# Designing a minibinder against sarcosine oxidase subunit gamma

The target was the gamma subunit of sarcosine oxidase from Rhodobacterales.

Target sequence: MGNIKVNVVRKFKSDIEVKEHEDFGIISIRHKIKGSLSKKNLTDIIGSKLPKTNEILFLKKGCLAWMSNDEMWFIFSKSEPKKTINVLTNEIQMLNGLTVDISDSRIVFSLRGVLWRNVLAKGSPANLSDNSLKSGIIRRTRLGLVPVAIWCQDKENAFVICNRSVRDYVFNWLETASLRGSVPAFH

Starting minibinder, 69 residues: MEEFLEVKDELFEAIKKSKNEEAIIDGYWAFRFLETFVENYDEFKDDPFFDDDSEYLIERKRKKIKELQ

Computed backbone of the complex, before any changes:
């Protein structure tokens, strides 16, 4: 992420530092690769290999996350020029790829601190161990009652993406789960 | 589903008997997780976002029972 201005809506610091962001863009890319030529053209446009199952690739302009066998997410800072994003999406569309801007329907949380796995393990059924959710891995899972995507940047940094409609639930969950000596809410 | 209920109940009993304060707090988190999971299982088992709902999850929660003892 850049170091200029990050639009942080809410934050707290306890066992980990959590920031709620609104300045990330997400383009959903769906493409049925019908042959090696189609795959080659797509990698040329993107400028990288395609992510394998559960892989998230860290690129110069953002990251490219595997979401399913036929869906990837390109996740980027909204500080990226719209022209750069439009060129990318137009070129993918010329290859009969479907691109959808889903930025307004998702919220990204950044989690910083050596204890981020310990916090998330309180509410996620995913295997969050160093051997399973390591740098460059993204998992779709649940956090408490809601679906999320979680990816590991490195030992001290992870990200959680959720639907915008449940942003308050996720923020409050993370705050409660990261407070020292806290217990889960009874509701 | 039966195994999740069994582990949930066993975890609650272990919490009641434990004298390890840190393990008790972690135990309540694990208990609440299982309670939520069991109450919503029909919805969660078919959720395409659900990544791990069986053997690993059970083993992880059974480890919390041992920590309480």
């Amino acid at each position: 992420m850049g170091n200029i201005k990050v639009n942080v809506v809410r934050k707290f610091k306890s066992d980990i530092e959590v920031k709620e962001h609104e300045d990330f863009g997400i383009i959903s890319i769906r493409h049925k690769i019908k042959g090696s030529l189609s795959k080659k053209n797509l990698t040329d446009i993107i400028g990288s290999k395609l992510p394998k199952t559960n892989e998230i690739l860290f690129l110069k302009k953002g990251c490219l996350a595997w979401m399913s066998n036929d869906e990837m997410w390109f996740i980027f800072s909204k500080s990226e020029p719209k022209k750069t994003i439009n060129v990318l999406t137009n070129e993918i569309q010329m290859l009969n790829g479907l691109t959808v801007d889903i930025s307004d329907s998702r919220i990204v949380f950044s989690l910083r601190g050596v204890l981020w796995r310990n916090v998330l393990a309180k509410g996620s059924p995913a295997n969050l161990s160093d051997n399973s959710l390591k740098s460059g891995i993204i998992r779709r899972t649940r956090l408490g009652l809601v679906p999320v995507a979680i990816w590991c940047q490195d030992k001290e940094n992870a990200f959680v993406i959720c639907n915008r409609s449940v942003r308050d639930y996720v923020f409050n969950w993370l705050e409660t789960a990261s407070l020292r000596g806290s217990v889960p809410a009874f509701h | 589903m039966e195994e999740f209920l069994e582990v949930k109940d066993e975890l609650f009993e272990a919490i009641k008997k434990s004298k390890n304060e840190e393990a008790i707090i972690d135990g309540y988190w694990a208990f609440r997780f299982l309670e939520t999971f069991v109450e919503n299982y029909d919805e969660f088992k078919d959720d395409p976002f659900f990544d791990d709902d069986s053997e690993y999850l059970i083993e992880r929660k059974r480890k919390k029972i041992k920590e309480l003892q």

The site on the target centred on K122 through N127. On one side lay helical W173, T176 and A177 and the G181–F186 loop; on the other, the R139–R142 strand and a patch comprising T53, N54 and W66.

All structures and binding effects here were inferred by computation, not measured. Each candidate was made from, and compared with, the best design so far, called the template. Edits always refer to the binder.

## The central segment and neighbouring strand

The first candidate combined F33Y/F49T/K61M. Binder F33 had touched target G123, S124 and P125; F49 had met target R140 and P147 and formed a backbone hydrogen bond with T141; K61 had grazed target A121. Predicted affinity was higher, and this became the template. Y33 added target K122, T49 only brushed target R140, and M61 had no lasting partner. No single edit could be credited.

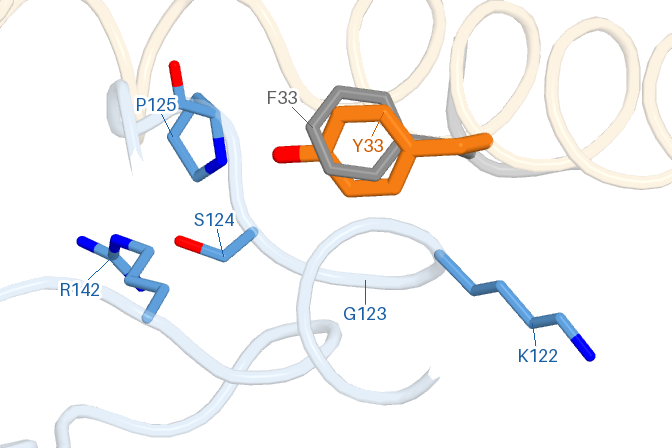
F33Y beside target K122–P125 and R142, with the old side chain gray, the new one orange and target residues blue. Each close-up shows one of several predicted models, with close polar atoms joined by dashes; the discussion ignores those that don't recur across predictions.

F44V shortened a helix 2 residue that lay against target R142 and L145. The candidate had lower predicted affinity. It could not be placed reliably, perhaps because valine lacked the ring's reach.

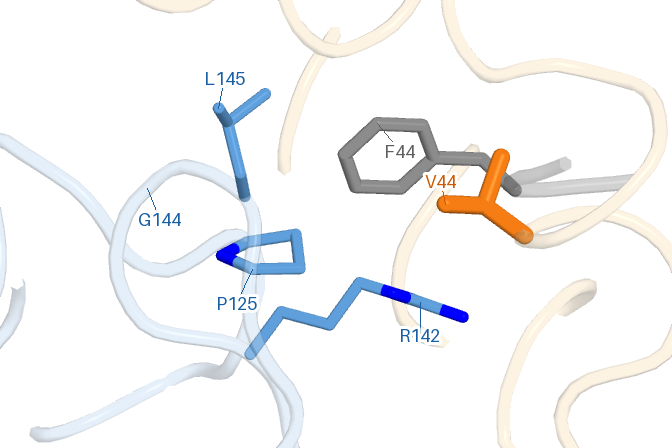
F44V near target P125, R142 and L145.

D53F replaced a helix 3 aspartate touching target P125. Predicted affinity fell far lower, and no dependable binding geometry emerged. A bulky ring may have crowded the target loop.

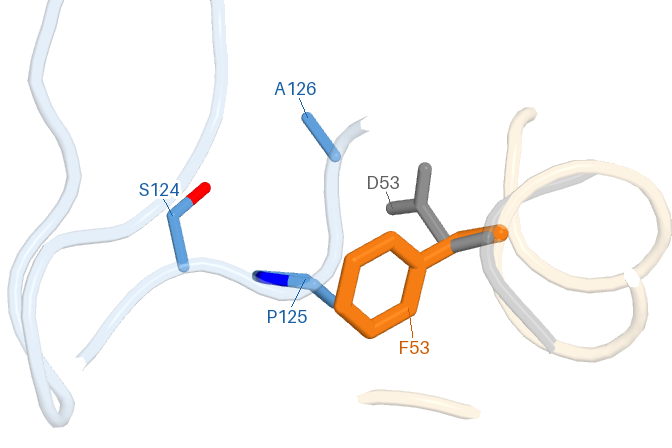
D53F overlaid on the template's pose, near target S124, P125 and A126.

T49F restored phenylalanine to the binder's loop, where threonine had skimmed target R140. With higher predicted affinity, this became the template. The ring now met target T53, N54 and W66, probably burying more surface, and binder E43 gained a salt bridge to target R142. The first candidate's gain thus seemed to have come despite F49T.

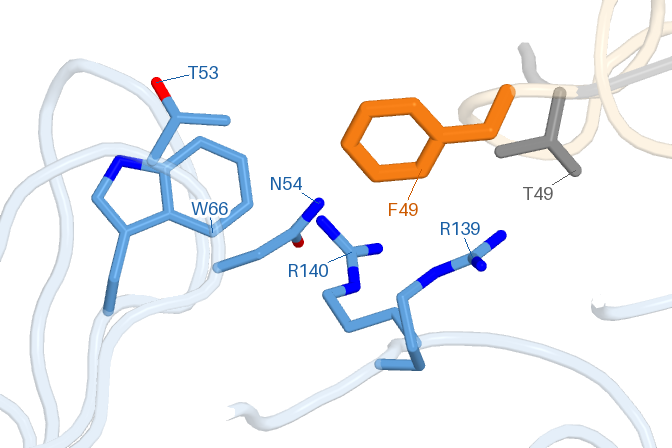
T49F among target T53, N54, W66, R139 and R140.

L57R put a charge in helix 3 where leucine had rested on target P125. Predicted affinity was far lower, with no trustworthy placement. Arginine plausibly spoiled a nonpolar contact with the proline ring.

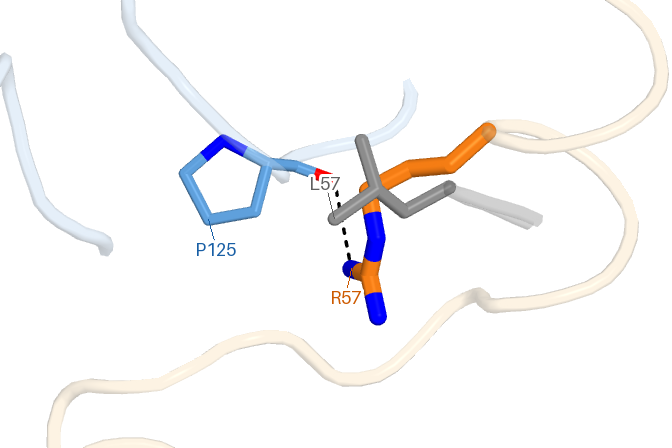
L57R beside target P125.

## The two flanks of the site

Y28K exchanged a helix 2 tyrosine that contacted target V183 and F186. Predicted affinity came out far higher, and the edit entered the template. Lysine lay against target P184, while binder W29, Y33 and T36 gained contacts with target W173, K122 and R142, respectively. A flexible chain in place of a ring may have let the helix seat better.

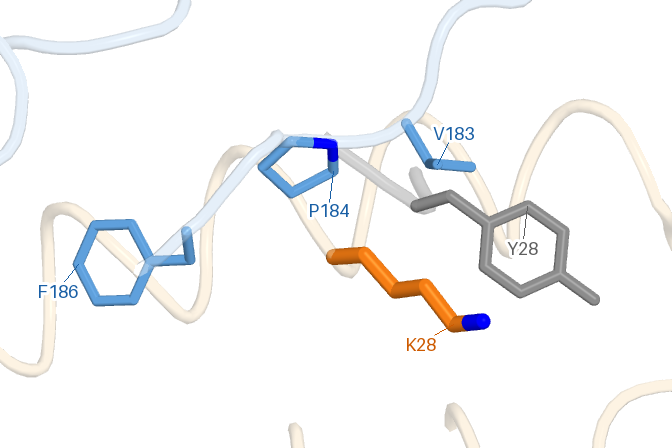
Y28K beside target V183, P184 and F186.

P48S altered the binder loop proline that sat against target T53 and W66. The result was far lower predicted affinity. Serine only grazed target R140, and the binder shifted, drawing its W29 off target W173, T176 and A177. Proline's rigidity had probably helped hold the loop in place.

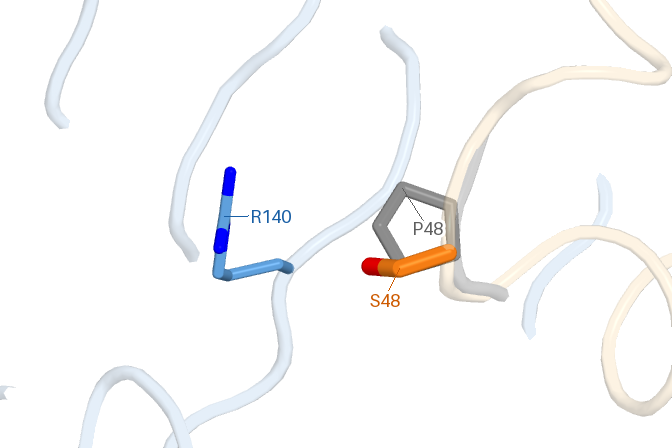
P48S near target R140, with the binders superimposed.

E43Q neutralized the helix 2 glutamate paired with target R142. This left predicted affinity far lower. Glutamine hardly engaged the arginine, and the binder shifted, again pulling its W29 from the target helix. Since the two side chains are similar in size, charge was the likely difference.

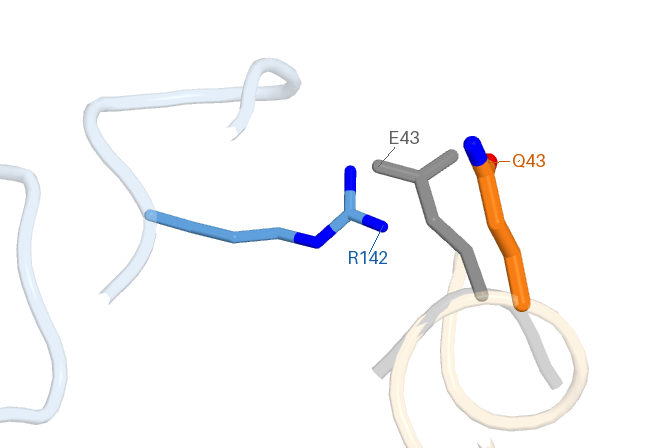
E43Q near target R142, with the binders superimposed.

I25V/F49S/D53E spanned the interface. Binder I25 had touched target G181 and V183, and F49 target N54 and R139. In this template, binder D53 met target A126, hydrogen-bonded to the N127 backbone and formed a salt bridge with R139. Predicted affinity was lower. In a shifted pose, V25 kept target V183, S49 brushed target R140, and E53 traded its polar partners for target T141. The three effects could not be separated.

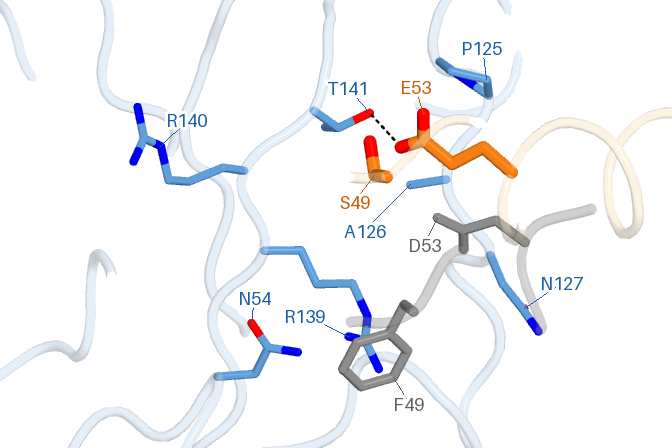
D53E and F49S near target N54, P125–N127 and R139–T141.

W29T/Y56T/R60I replaced three large side chains. Binder W29 had nestled among target K122, W173, T176, A177 and S182–P184; Y56 had touched target N127; R60 had hydrogen-bonded to the backbone of target S124 and A126. Far lower predicted affinity followed. The binder moved to another surface, around target Q93, I102 and R106, suggesting that the edits together had removed its anchorage.

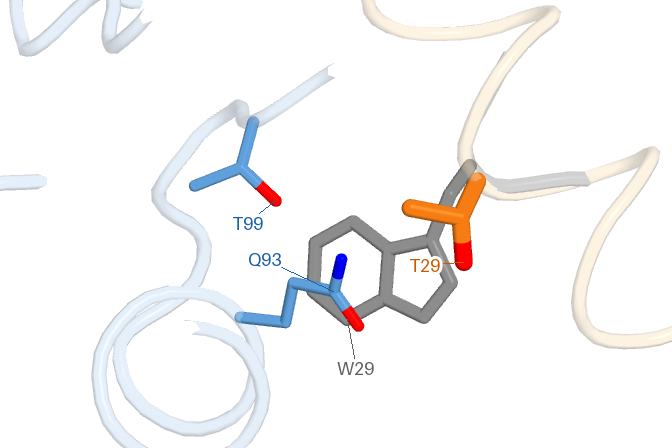
W29T near target Q93 and T99, with the binders superimposed.

P48F put an aromatic ring where proline met target T53 and W66. Predicted affinity dropped far lower. Phenylalanine contacted target R140 instead, and the pose shifted. With serine and phenylalanine both disfavored, proline's particular shape seemed to matter.

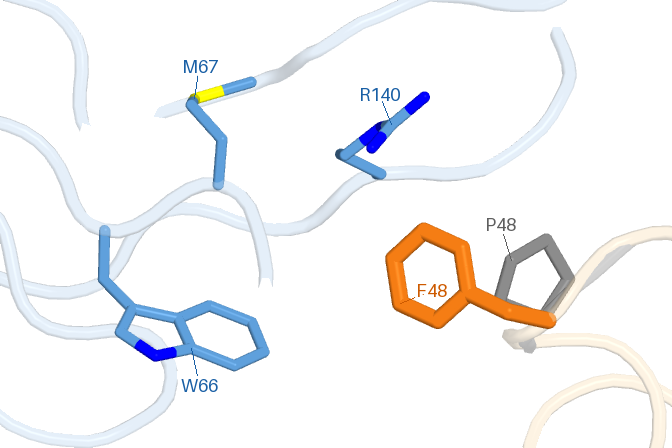
P48F near target W66, M67 and R140, with the binders superimposed.

K28F replaced the lysine lying on target P184. This candidate's predicted affinity was far lower. Phenylalanine found no stable partner, and in the shifted pose binder W29 and Y33 lost target W173 and K122, respectively. Like tyrosine earlier, this ring apparently hindered seating of the helix.

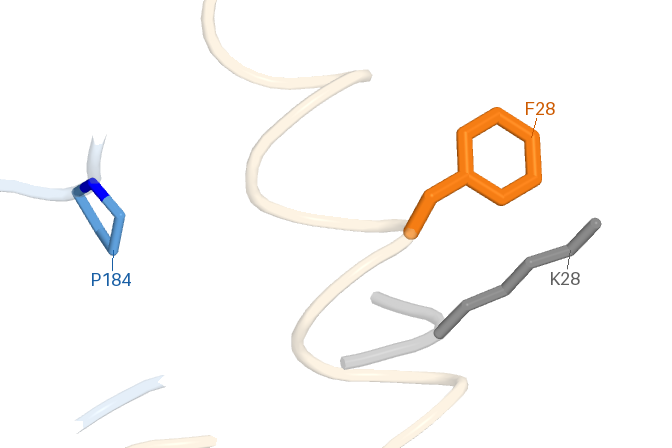
K28F beside target P184.

## The binder loop and its adjoining helices

F49L substituted an aliphatic side chain for the ring touching target N54 and R139. Predicted affinity was essentially unchanged, and the template kept phenylalanine. Leucine retained the contact with target R139, suggesting that nonpolar bulk sufficed without aromaticity.

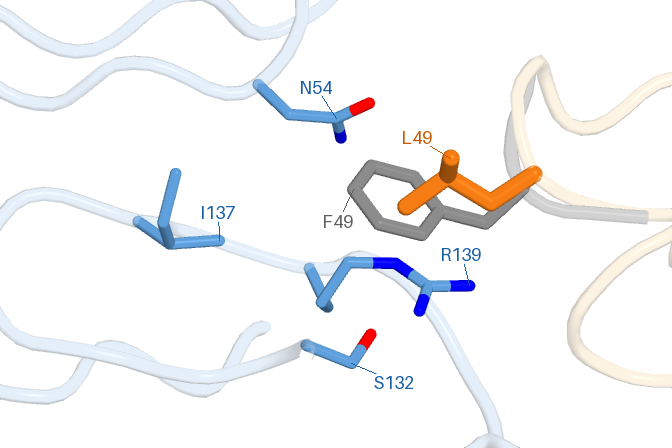
F49L among target N54, S132, I137 and R139.

W29Y/F44Y/F49A changed the tryptophan between the target's W173 helix and P184 loop, the ring on target P125, T141 and R142, and the ring on target N54 and R139. Together they gave lower predicted affinity. Y29 covered less of the site and lacked tryptophan's hydrogen bond to the target S182 backbone; Y44 lost target T141; A49 scarcely reached its partners. Thinner packing was a plausible shared cause.

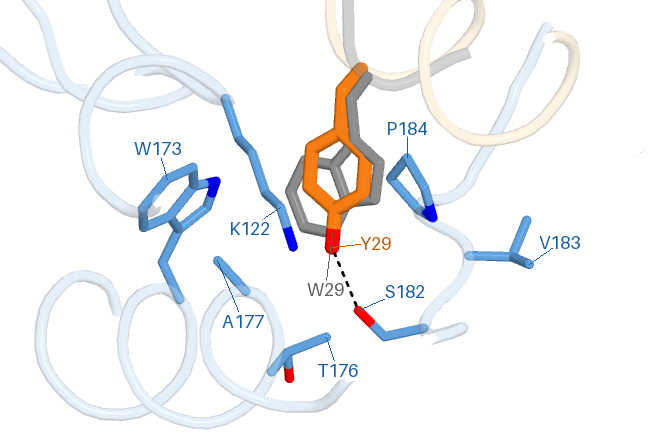
W29Y among target K122, W173, T176, A177 and S182–P184.

Y33F/F44P/F49D edited the same two phenylalanines, plus the tyrosine lying along target K122–P125. Predicted affinity ended far lower. F33 lost target K122 and P44 made no persistent contact, although D49 formed a hydrogen bond to target N54 and a salt bridge to R139. Proline may have distorted helix 2, but its effect was not isolated.

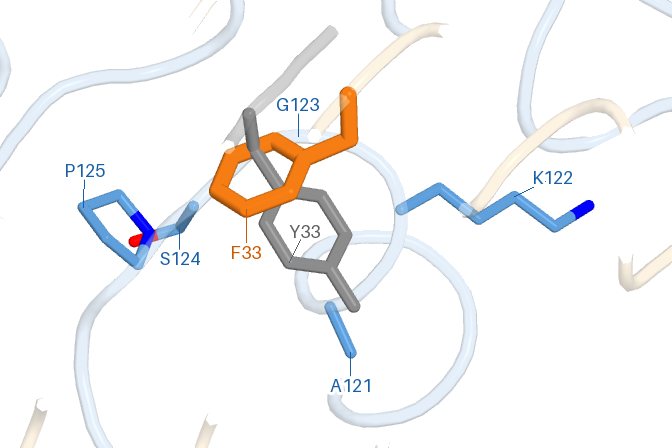
Y33F along target A121–P125.

R60V removed the helix 3 arginine that hydrogen-bonded to the backbone of target S124 and A126. Affinity was predicted to be far lower. Valine held no lasting contact, and the binder shifted, its W29 losing target W173 and V183. Those hydrogen bonds, impossible for a valine side chain, had probably steadied the whole pose.

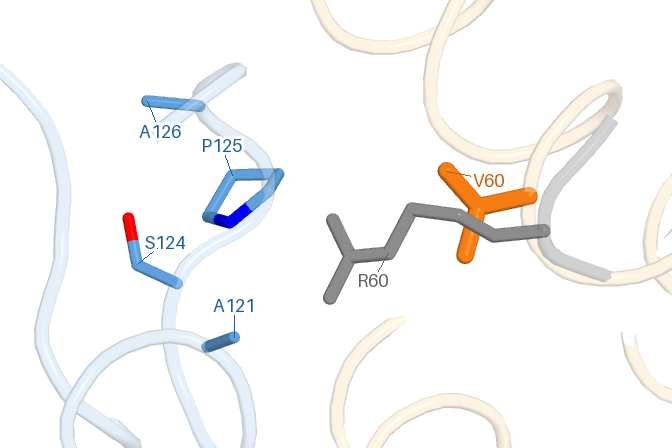
R60V near target A121 and S124–A126.

## The interface as a whole

The best design was the Y28K candidate, carrying Y28K/F33Y/K61M relative to the start. Its predicted affinity was far higher than the starting binder's, and its interface was modelled with confidence.

Final sequence: MEEFLEVKDELFEAIKKSKNEEAIIDGKWAFRYLETFVENYDEFKDDPFFDDDSEYLIERMRKKIKELQ

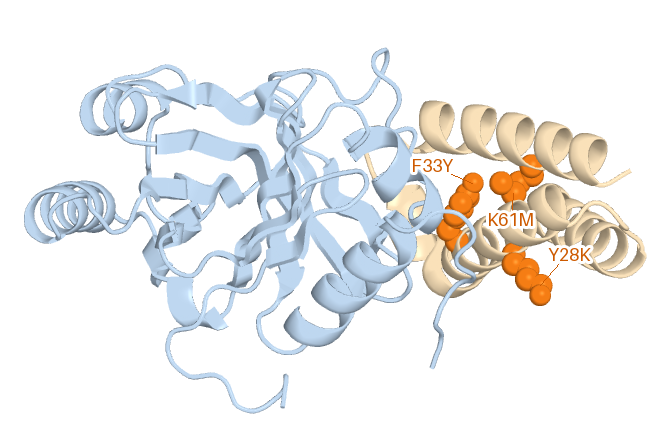
The final complex, with the target pale blue, the binder pale orange and side chains differing from the start as orange spheres.

The predictions favored a tryptophan at binder position 29, spanning the target's W173 helix and P184 loop, beside a flexible lysine at 28. They kept binder Y33, F37, F44 and L57 as an aromatic and nonpolar cluster around target P125. In the binder's loop, they preferred proline at 48 and a sizeable hydrophobic residue, phenylalanine or leucine, at 49.

Around this packing, they favored acidic side chains at binder positions 43 and 53, facing target R142 and R139, and an arginine at binder position 60 to reach the target backbone. They argued against aromatic rings at binder positions 28, 48 and 53, a positive charge at 57, neutralizing 43, and shortening 44 or 60. Several disfavored edits also loosened binder W29 from a distance, so the predictions favored side chains that both suited their local partners and preserved the overall pose.